Scientist: The target is UPF0303 protein SAMN05428996_0031 from Actinomycetes: MAPADPAPDPAPDPAPDPALHALVSELAAQEERLQFDRFDEDDAWALGCRLVDLARERDLPVVVDVRRGGQQLFHAALRGTTPDNDRWVERKVRVVERFGASSYLVGRRLAARGEVLDARAGVDPAQYATHGGAFPVRVRGVGVVGAVTVSGLPQAQDHALVVEAVQAHLDQRRG

The starting nanobody, numbered sequentially along its chain, is: QVQLQESGGGLVQAGGSLRLSCAASGNPSLLFFLGWYRQAPGKEREFVAAISDELRTYYADSVKGRFTISRDNAKNTVYLQMNSLKPEDTAVYYCASGLVLYWGQGTQVTVSS

Structure prediction before any mutation:
């Protein structure tokens, strides 16, 4: 029996190098735009609940995790997930914490260079996942203070779900 | 999550022009970066052009100067103006979301002679 890996099927990359470089540029711009003015426990709760609501509405088998400064402020495992999803969350979060960028952007940058994250980068590759789903909590004037993470869908969809929720959260607070 | 509908393909003589349209709907986070790919018979699908919701544009070298991508954010519609067409541009043209997870059905462009 094949393992019940909710594999981030790396979406087939049908694009040549120009498309991948364009995607990298746009992801970097996305992360510059989606910054918080502050990020407290109420933000983490609201954002986590929003992600859970979206996932339940769409019947998505995901784990949602929000953390700041090493503290887990929100964690929910929805129907259809396993403890393996929690391990994916940790591995994606480590990418954000080490590189200060989303796990999707880091992965796409490596792909654009024809590289993989391995022992030559001074890391144990088993501890990291350069796959979409972890997004930096960046606070203006401070830097990256945490991560919002989803695990359970193909990687671009994990990334898009987090971004959707972050964008909605930020729009609500400004309006 | 995303629906993409292409239109505007057809038969045109070399040197001519066509304008393709792609109407997009669905999850806004998947629509921030939209583009065009093409696939000629017996070849792999290749990137043509892309545009962000902030209107930054990107082009494959083979189409620079001849093709112009544009976008109407109010309608979530992307356009590809194709000028100075060559027989080598003959392909099925597909609209795609910026994460290349979703594809339209494609529209045939045939450039004769």
């Amino acid at each position: 029996m094949a393992p019940a890996d909710p594999a981030p099927d790396p979406a087939p990359d049908p694009a040549p190098d120009p498309a991948l470089h364009a995607l990298v540029s746009e992801l970097a711009a996305q992360e510059e735009r989606l910054q918080f003015d502050r990020f407290d426990e109420d933000d983490a709760w609201a954002l986590g609940c929003r992600l859970v609501d979206l996932a339940r509405e769409r019947d998505l088998p995901v784990v949602v995790d929000v953390r700041r400064g090493g503290q887990q402020l929100f964690h929910a495992a929805l129907r259809g997930t396993t403890p393996d999803n929690d391990r994916w969350v940790e591995r994606k979060v480590r990418v954000v914490e080490r590189f200060g960028a989303s796990s999707y952007l880091v992965g796409r940058r490596l792909a654009a260079r024809g590289e993989v994250l391995d022992a030559r980068a001074g890391v144990d590759p088993a501890q990291y996942a350069t796959h979409g789903g972890a997004f930096p909590v960046r606070v203006r004037g401070v830097g990256v203070v945490g991560a919002v993470t989803v695990s359970g869908l193909p990687q671009a969809q994990d990334h898009a779900l987090v971004v959707e929720a972050v964008q909605a959260h930020l729009d609500q607070r400004r309006g | 999550q995303v629906q993409l509908q292409e239109s505007g393909g057809g038969l045109v003589q070399a040197g001519g022009s066509l304008r393709l349209s792609c109407a997009a709907s669905g999850n806004p986070s998947l629509l921030f970066f939209l583009g065009w790919y093409r696939q000629a018979p017996g070849k792999e699908r290749e990137f043509v052009a892309a545009i962000s919701d902030e209107l930054r544009t990107y082009y494959a070298d083979s189409v620079k100067g001849r093709f112009t991508i544009s976008r109407d954010n109010a309608k979530n519609t992307v356009y590809l103006q194709m000028n100075s067409l060559k027989p080598e541009d003959t392909a099925v043209y597909y609209c795609a979301s910026g994460l290349v997870l979703y594809w339209g059905q494609g529209t045939q462009v045939t450039v004769s002679s």

Colleague: All structures and binding effects here are predicted from modelled interfaces, not measured.

Scientist: Are the binder substitutions Glu54→Phe, Tyr58→Glu and Gly98→Ser together deleterious to binding?

Colleague: Yes, strongly, the predictions say, and no reliable pose emerges. In CDR2, Glu54 has a salt bridge with the target's Arg33, and Tyr58 hydrogen-bonds to its Glu26. A glutamate there might repel Glu26, but no single substitution can be blamed.

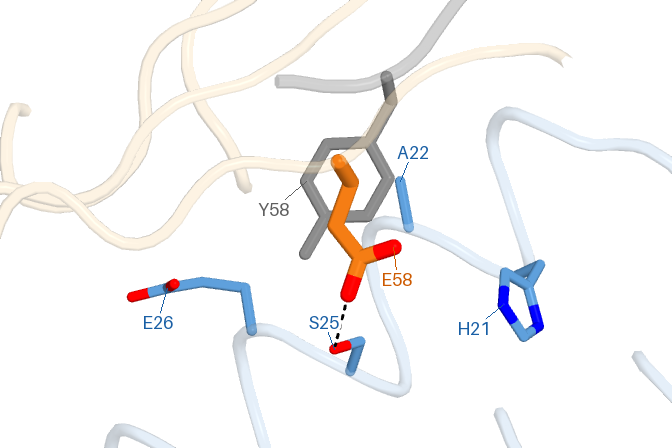
Tyr58→Glu near the target's His21, Ala22, Ser25 and Glu26, with the old side chain gray, the new one orange and target residues blue. Throughout, dashed lines are the polar contacts of just the one model drawn; some don't hold up in repeat predictions, and the text doesn't count them.

Scientist: Is Phe33→Leu, in CDR1, a neutral change?

Colleague: No, it's predicted to be highly beneficial, and becomes the running best. Leucine keeps the contacts with the target's Ala22, Leu23 and Glu26, while neighbouring Phe32 newly reaches the target's Leu23 and Leu27. In CDR3, Leu99 trades the target's Tyr104 for Ala19. The smaller side chain may let CDR1 settle closer to the helix.

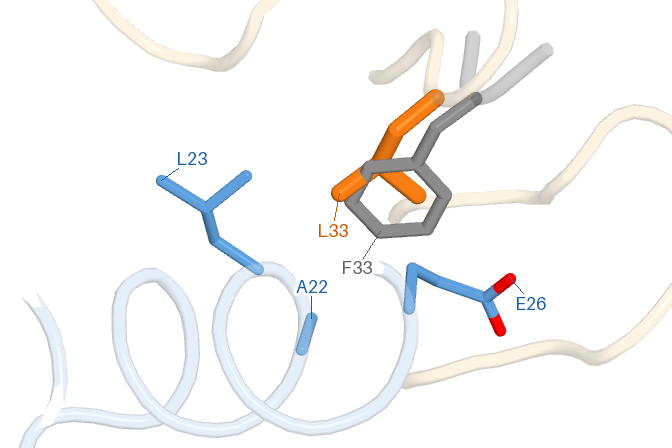
Phe33→Leu beside the target's Ala22, Leu23 and Glu26.

Scientist: Would Phe32→Tyr, Glu54→Ile and Arg56→Ser be expected to raise or lower binding?

Colleague: Lower it sharply, most likely; the placement becomes uncertain. This removes the salt bridges to the target's Arg33 and Glu26 and brings a hydroxyl toward its leucines. Any of these could contribute.

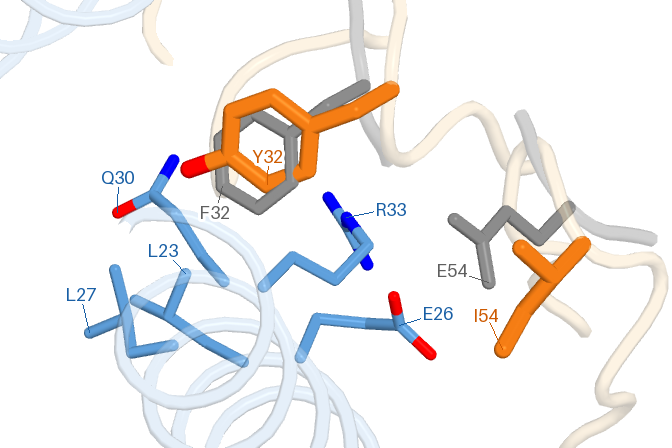
Phe32→Tyr and Glu54→Ile with the target's Leu23, Glu26, Leu27 and Arg33.

Scientist: Is weaker binding predicted with Ser29→Met, Phe32→Asn and Leu99→Val?

Colleague: Yes, weaker binding is predicted. Met29 adds contact with the target's Val163 but loses serine's hydrogen bond to its Glu164 backbone. Asn32 abandons the target's leucines, Val99 makes only glancing contacts, and the binder's Ser52 and Glu54 lose their polar links. Lost hydrophobic packing is one plausible cause.

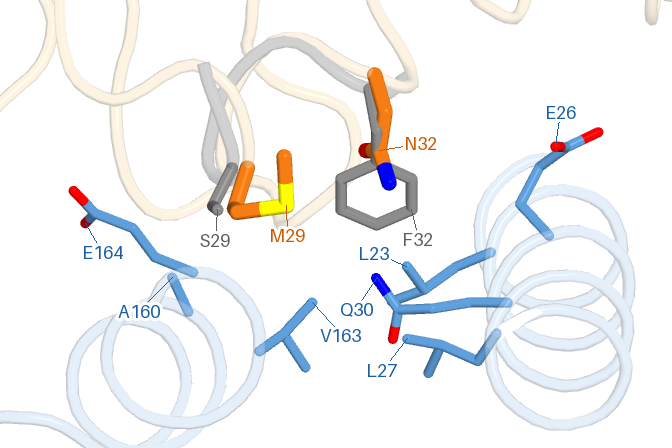
Ser29→Met and Phe32→Asn with the target's Leu23, Leu27, Val163 and Glu164.

Scientist: If we swap in Phe32→Lys, Leu33→Thr and Leu101→His, does the binder hold on any differently?

Colleague: Yes, it is predicted to lose much of its hold, with no dependable pose. Three hydrophobic residues that meet the target's Leu23, Leu27 or Ala156 turn polar or charged, probably a poor match for those surfaces.

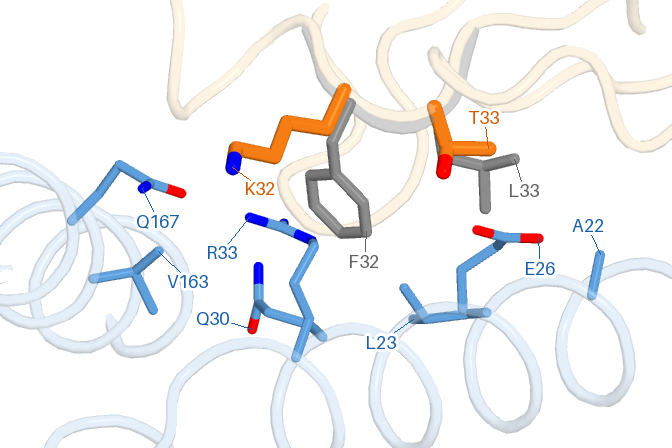
Phe32→Lys and Leu33→Thr, laid onto the earlier design's pose, near the target's Ala22, Leu23 and Glu26.

Scientist: In what direction, if any, would Glu54→Gln move binding?

Colleague: Predicted binding stays put, as does the running best. The salt bridge with the target's Arg33 dwindles to a faint contact, which suggests that this charge pair contributes little.

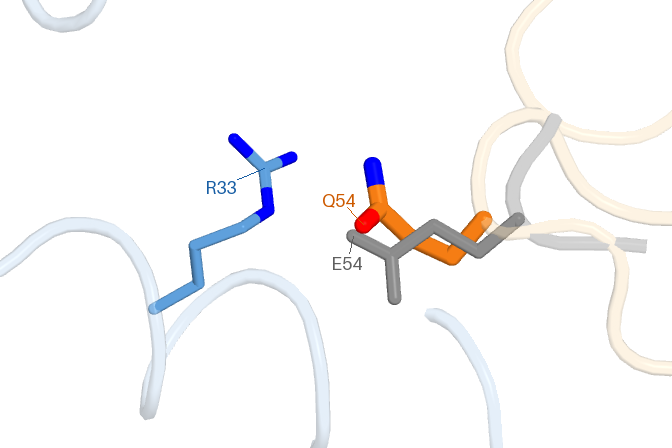
Glu54→Gln beside the target's Arg33.

Scientist: Is Leu55→Lys deleterious?

Colleague: No, it is predicted to be neutral, and isn't kept. Neither side chain at this CDR2 position touches the target consistently.

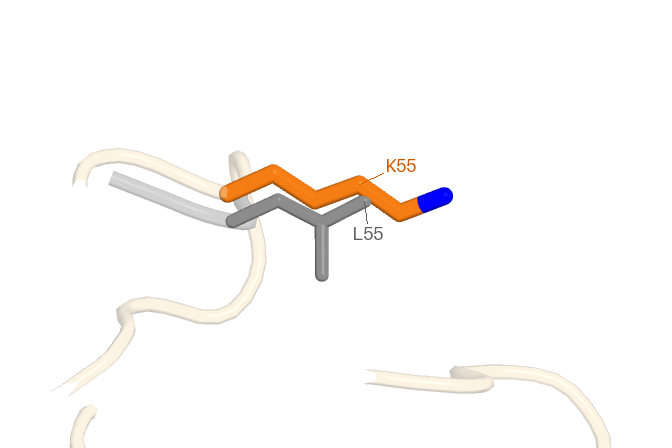
Leu55→Lys, with no target residue close enough to draw.

Scientist: Are Asn27→Arg, Leu30→Met and Tyr58→Phe neutral together?

Colleague: No, they're predicted to be very detrimental. The binder's position 27 exchanges a hydrogen bond to the target's Glu164 for a like-charge approach to its Arg58. Met30 only grazes the target's Ala160, and Phe58 still packs but cannot hydrogen-bond to Glu26. Their costs can't be separated.

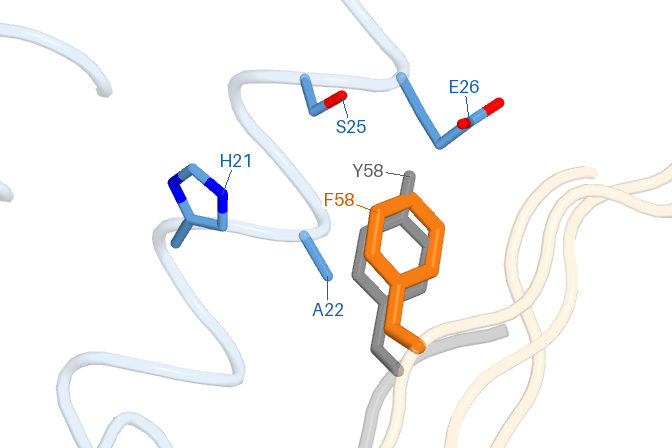
Tyr58→Phe against the target's His21, Ala22, Ser25 and Glu26.

Scientist: Would Tyr58→Ser alone be expected to raise or lower binding?

Colleague: Lower it greatly, most likely. Tyrosine lies along the target's His21, Ala22, Ser25 and Glu26, hydrogen-bonding to the last, whereas serine merely brushes Ala22. It seems too short to supply either the packing or the bond.

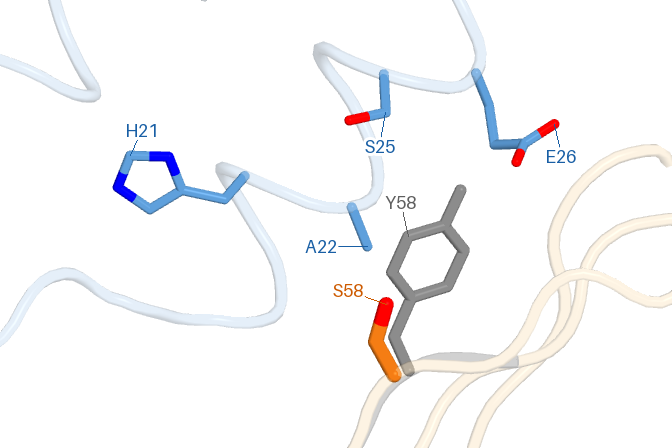
Tyr58→Ser facing the target's His21, Ala22, Ser25 and Glu26.

Scientist: Is weaker binding expected with Arg56→Gly, Tyr58→Phe and Tyr102→Asp?

Colleague: Yes, far weaker binding is predicted, without a trustworthy pose. Two groups that bond to the target's Glu26 disappear, along with the tyrosine that hydrogen-bonds to its Gln157. Those losses may add up.

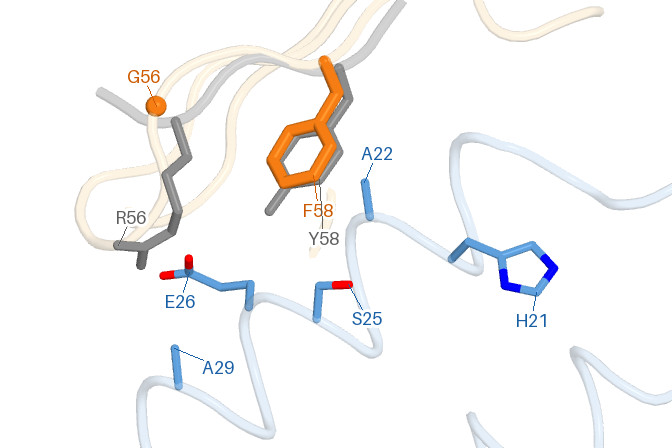
Arg56→Gly and Tyr58→Phe near the target's Ala22, Ser25, Glu26 and Ala29.

Scientist: With Leu30→Ile, Ser52→Tyr and Tyr58→Phe swapped in, does the hold change?

Colleague: Yes, the predicted hold is much poorer, and the pose is unresolved. Leu30 normally touches the target's Ala160, and Ser52 hydrogen-bonds to its Glu26. A ring at 52 may crowd that glutamate just as position 58 loses its hydroxyl.

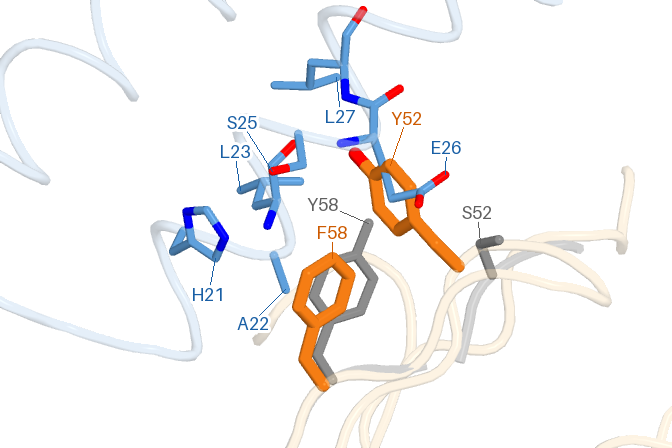
Ser52→Tyr and Tyr58→Phe, laid onto the earlier design's pose, around the target's Ala22, Ser25 and Glu26.

Scientist: In what direction, if any, would Pro28→Ser, Ser29→Ala and Gly98→Ile move binding?

Colleague: Upward, by prediction, and this becomes the running best. Position 28 makes no steady contact, and Ala29 keeps its packing without serine's hydrogen bond. Ile98 lightly touches the target's Ala19 and Leu23, while Leu99 leaves Ala19 to pack against the target's Tyr104 and bond to it through the backbone. CDR3 may sit better, though Leu101 and Tyr102 lose contacts and no substitution is isolated.

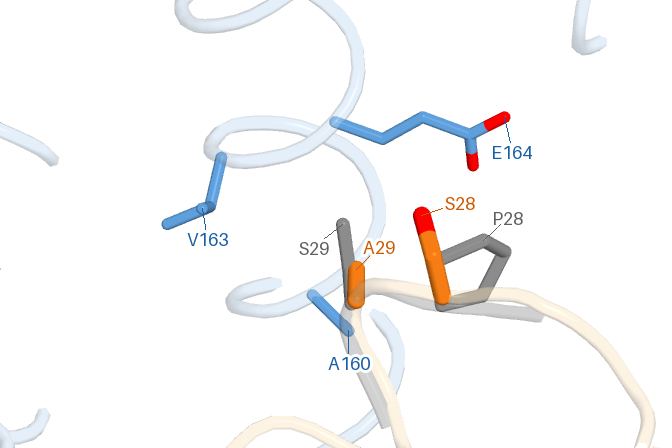
Pro28→Ser and Ser29→Ala near the target's Ala160, Val163 and Glu164.

Scientist: Is Arg56→Asn deleterious?

Colleague: No, it is neutral in the predictions, and arginine stays. Asparagine replaces the salt bridge to the target's Glu26 with a hydrogen bond and packing, so an uncharged donor apparently suffices.

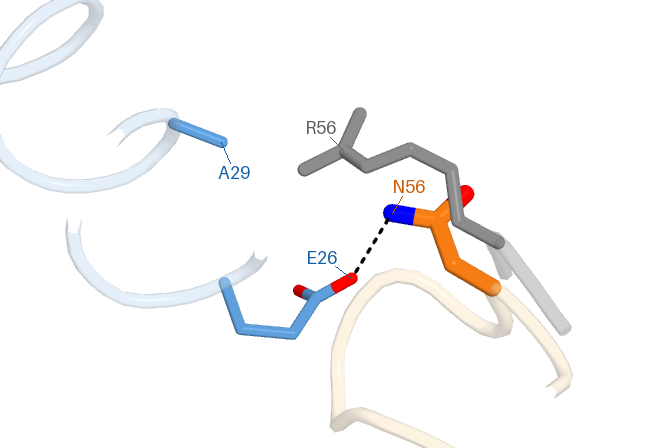
Arg56→Asn beside the target's Glu26 and Ala29.

Scientist: Are Leu34→Met, Glu54→Gln and Leu101→Glu a neutral combination?

Colleague: No, they're predicted to be beneficial, and all carry forward. Gln54 rests against the target's Arg33 without a salt bridge, while positions 34 and 101 make no steady contact before or after. Phe32 gains the target's Gln30 and Leu99 its Ala156, but CDR1 loses links to Ala160 and Glu164. Glu54→Gln alone was neutral earlier, and the contacts don't clearly explain the gain.

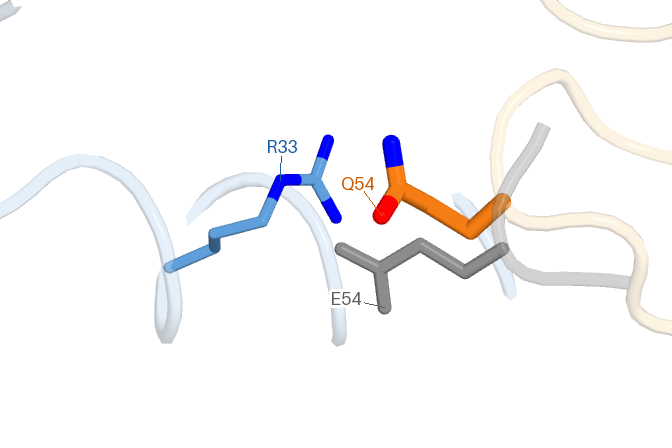
Glu54→Gln next to the target's Arg33.

Scientist: Would Ser52→Glu be expected to raise or lower binding?

Colleague: Lower it steeply, most likely, with no convincing pose left. Serine's hydrogen bond to the target's Glu26 gives way to a longer, negatively charged side chain, so crowding and repulsion are both plausible.

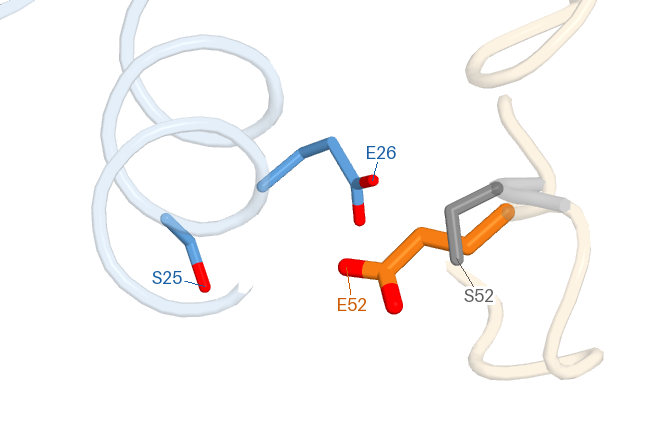
Ser52→Glu beside the target's Ser25 and Glu26.

Scientist: Is the Tyr58→His variant predicted to bind less well than the running best?

Colleague: No, comparable binding is predicted, and tyrosine stays. Histidine loses the target's Ser25 but still packs against Ala22 and hydrogen-bonds to Glu26. A ring bearing a donor seems to be what counts.

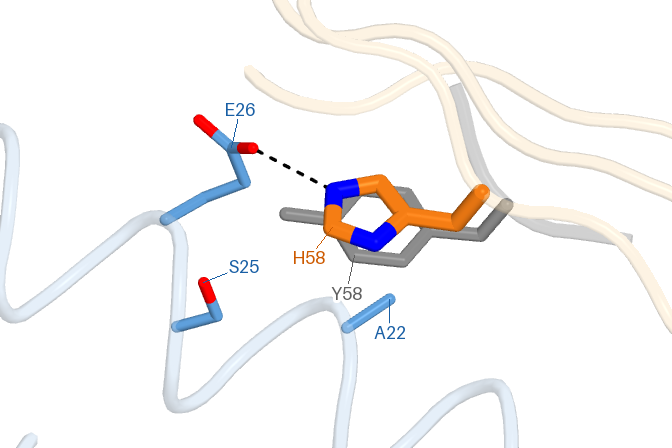
Tyr58→His against the target's Ala22, Ser25 and Glu26.

Scientist: If we swap in Asn27→His, Asp53→Lys and Tyr58→Lys, does the binder hold on differently?

Colleague: Yes, its modelled hold is far weaker. His27 gains a hydrogen bond to the target's Arg58, but position 53 loses its faint contact with Arg33. Lys58 lies against the target's Pro18 and Ala22 instead of pairing with Glu26, and Phe32 loses both target leucines. Those losses probably outweigh the new bond.

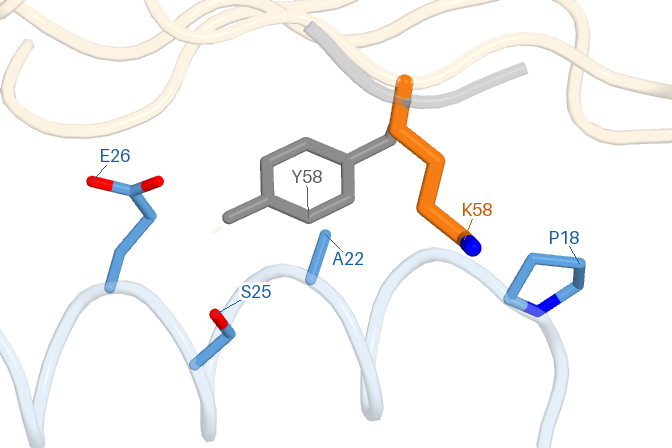
Tyr58→Lys with the target's Pro18, Ala22, Ser25 and Glu26.

Scientist: In what direction, if any, would Ser52→Met move binding?

Colleague: Far downward, by prediction, with no settled pose. Methionine is uncharged, yet fares like glutamate. Both are larger than serine and lack its hydroxyl, suggesting that the space beside the target's Glu26 suits a small donor.

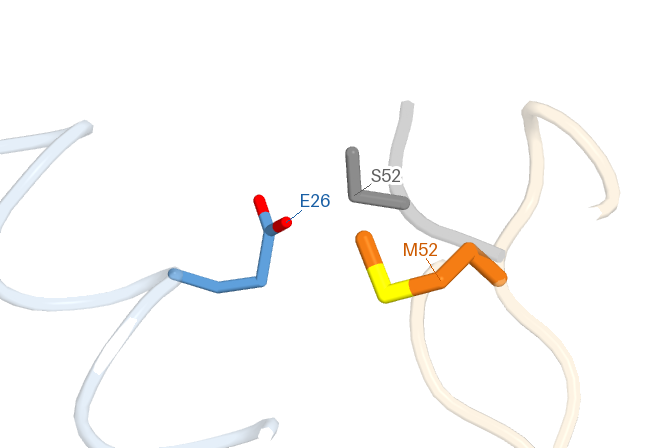
Ser52→Met beside the target's Glu26.

Scientist: Which design is best overall?

Colleague: The one carrying Pro28→Ser, Ser29→Ala, Phe33→Leu, Leu34→Met, Glu54→Gln, Gly98→Ile and Leu101→Glu. It has a confidently modelled interface and is predicted to bind far better than the start: QVQLQESGGGLVQAGGSLRLSCAASGNSALLFLMGWYRQAPGKEREFVAAISDQLRTYYADSVKGRFTISRDNAKNTVYLQMNSLKPEDTAVYYCASILVEYWGQGTQVTVSS

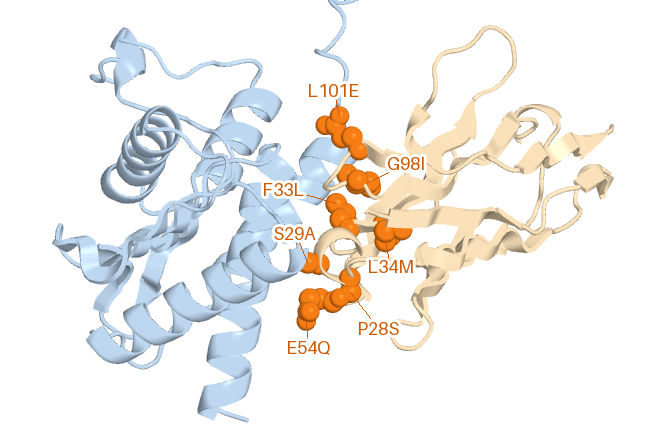
The whole final complex, with the target pale blue, the binder pale orange and side chains that differ from the start as orange spheres.

Scientist: What does this target want from a binder?

Colleague: The predictions favor hydrophobic packing along its helix from Pro18 to Gln30, with hydrogen-bond donors around Glu26. On the binder, that means leucine rather than phenylalanine at 33, a small serine at 52, tyrosine or histidine at 58, and arginine or asparagine at 56.

The best design also sets Phe32 against the target's Leu23 and Leu27, framework Phe47 against Pro18 and Ala19, Ile98 against Ala19, and Leu99 against Tyr104 and Ala156, though none is tested alone. Position 54 needs no charge, and 55 tolerates lysine.

The predictions argue against larger side chains at 52 or shrinking 58 to serine. Less certainly, since these changes come only in combinations, they disfavor polar replacements at 32 and 33, and phenylalanine or a charged residue at 58.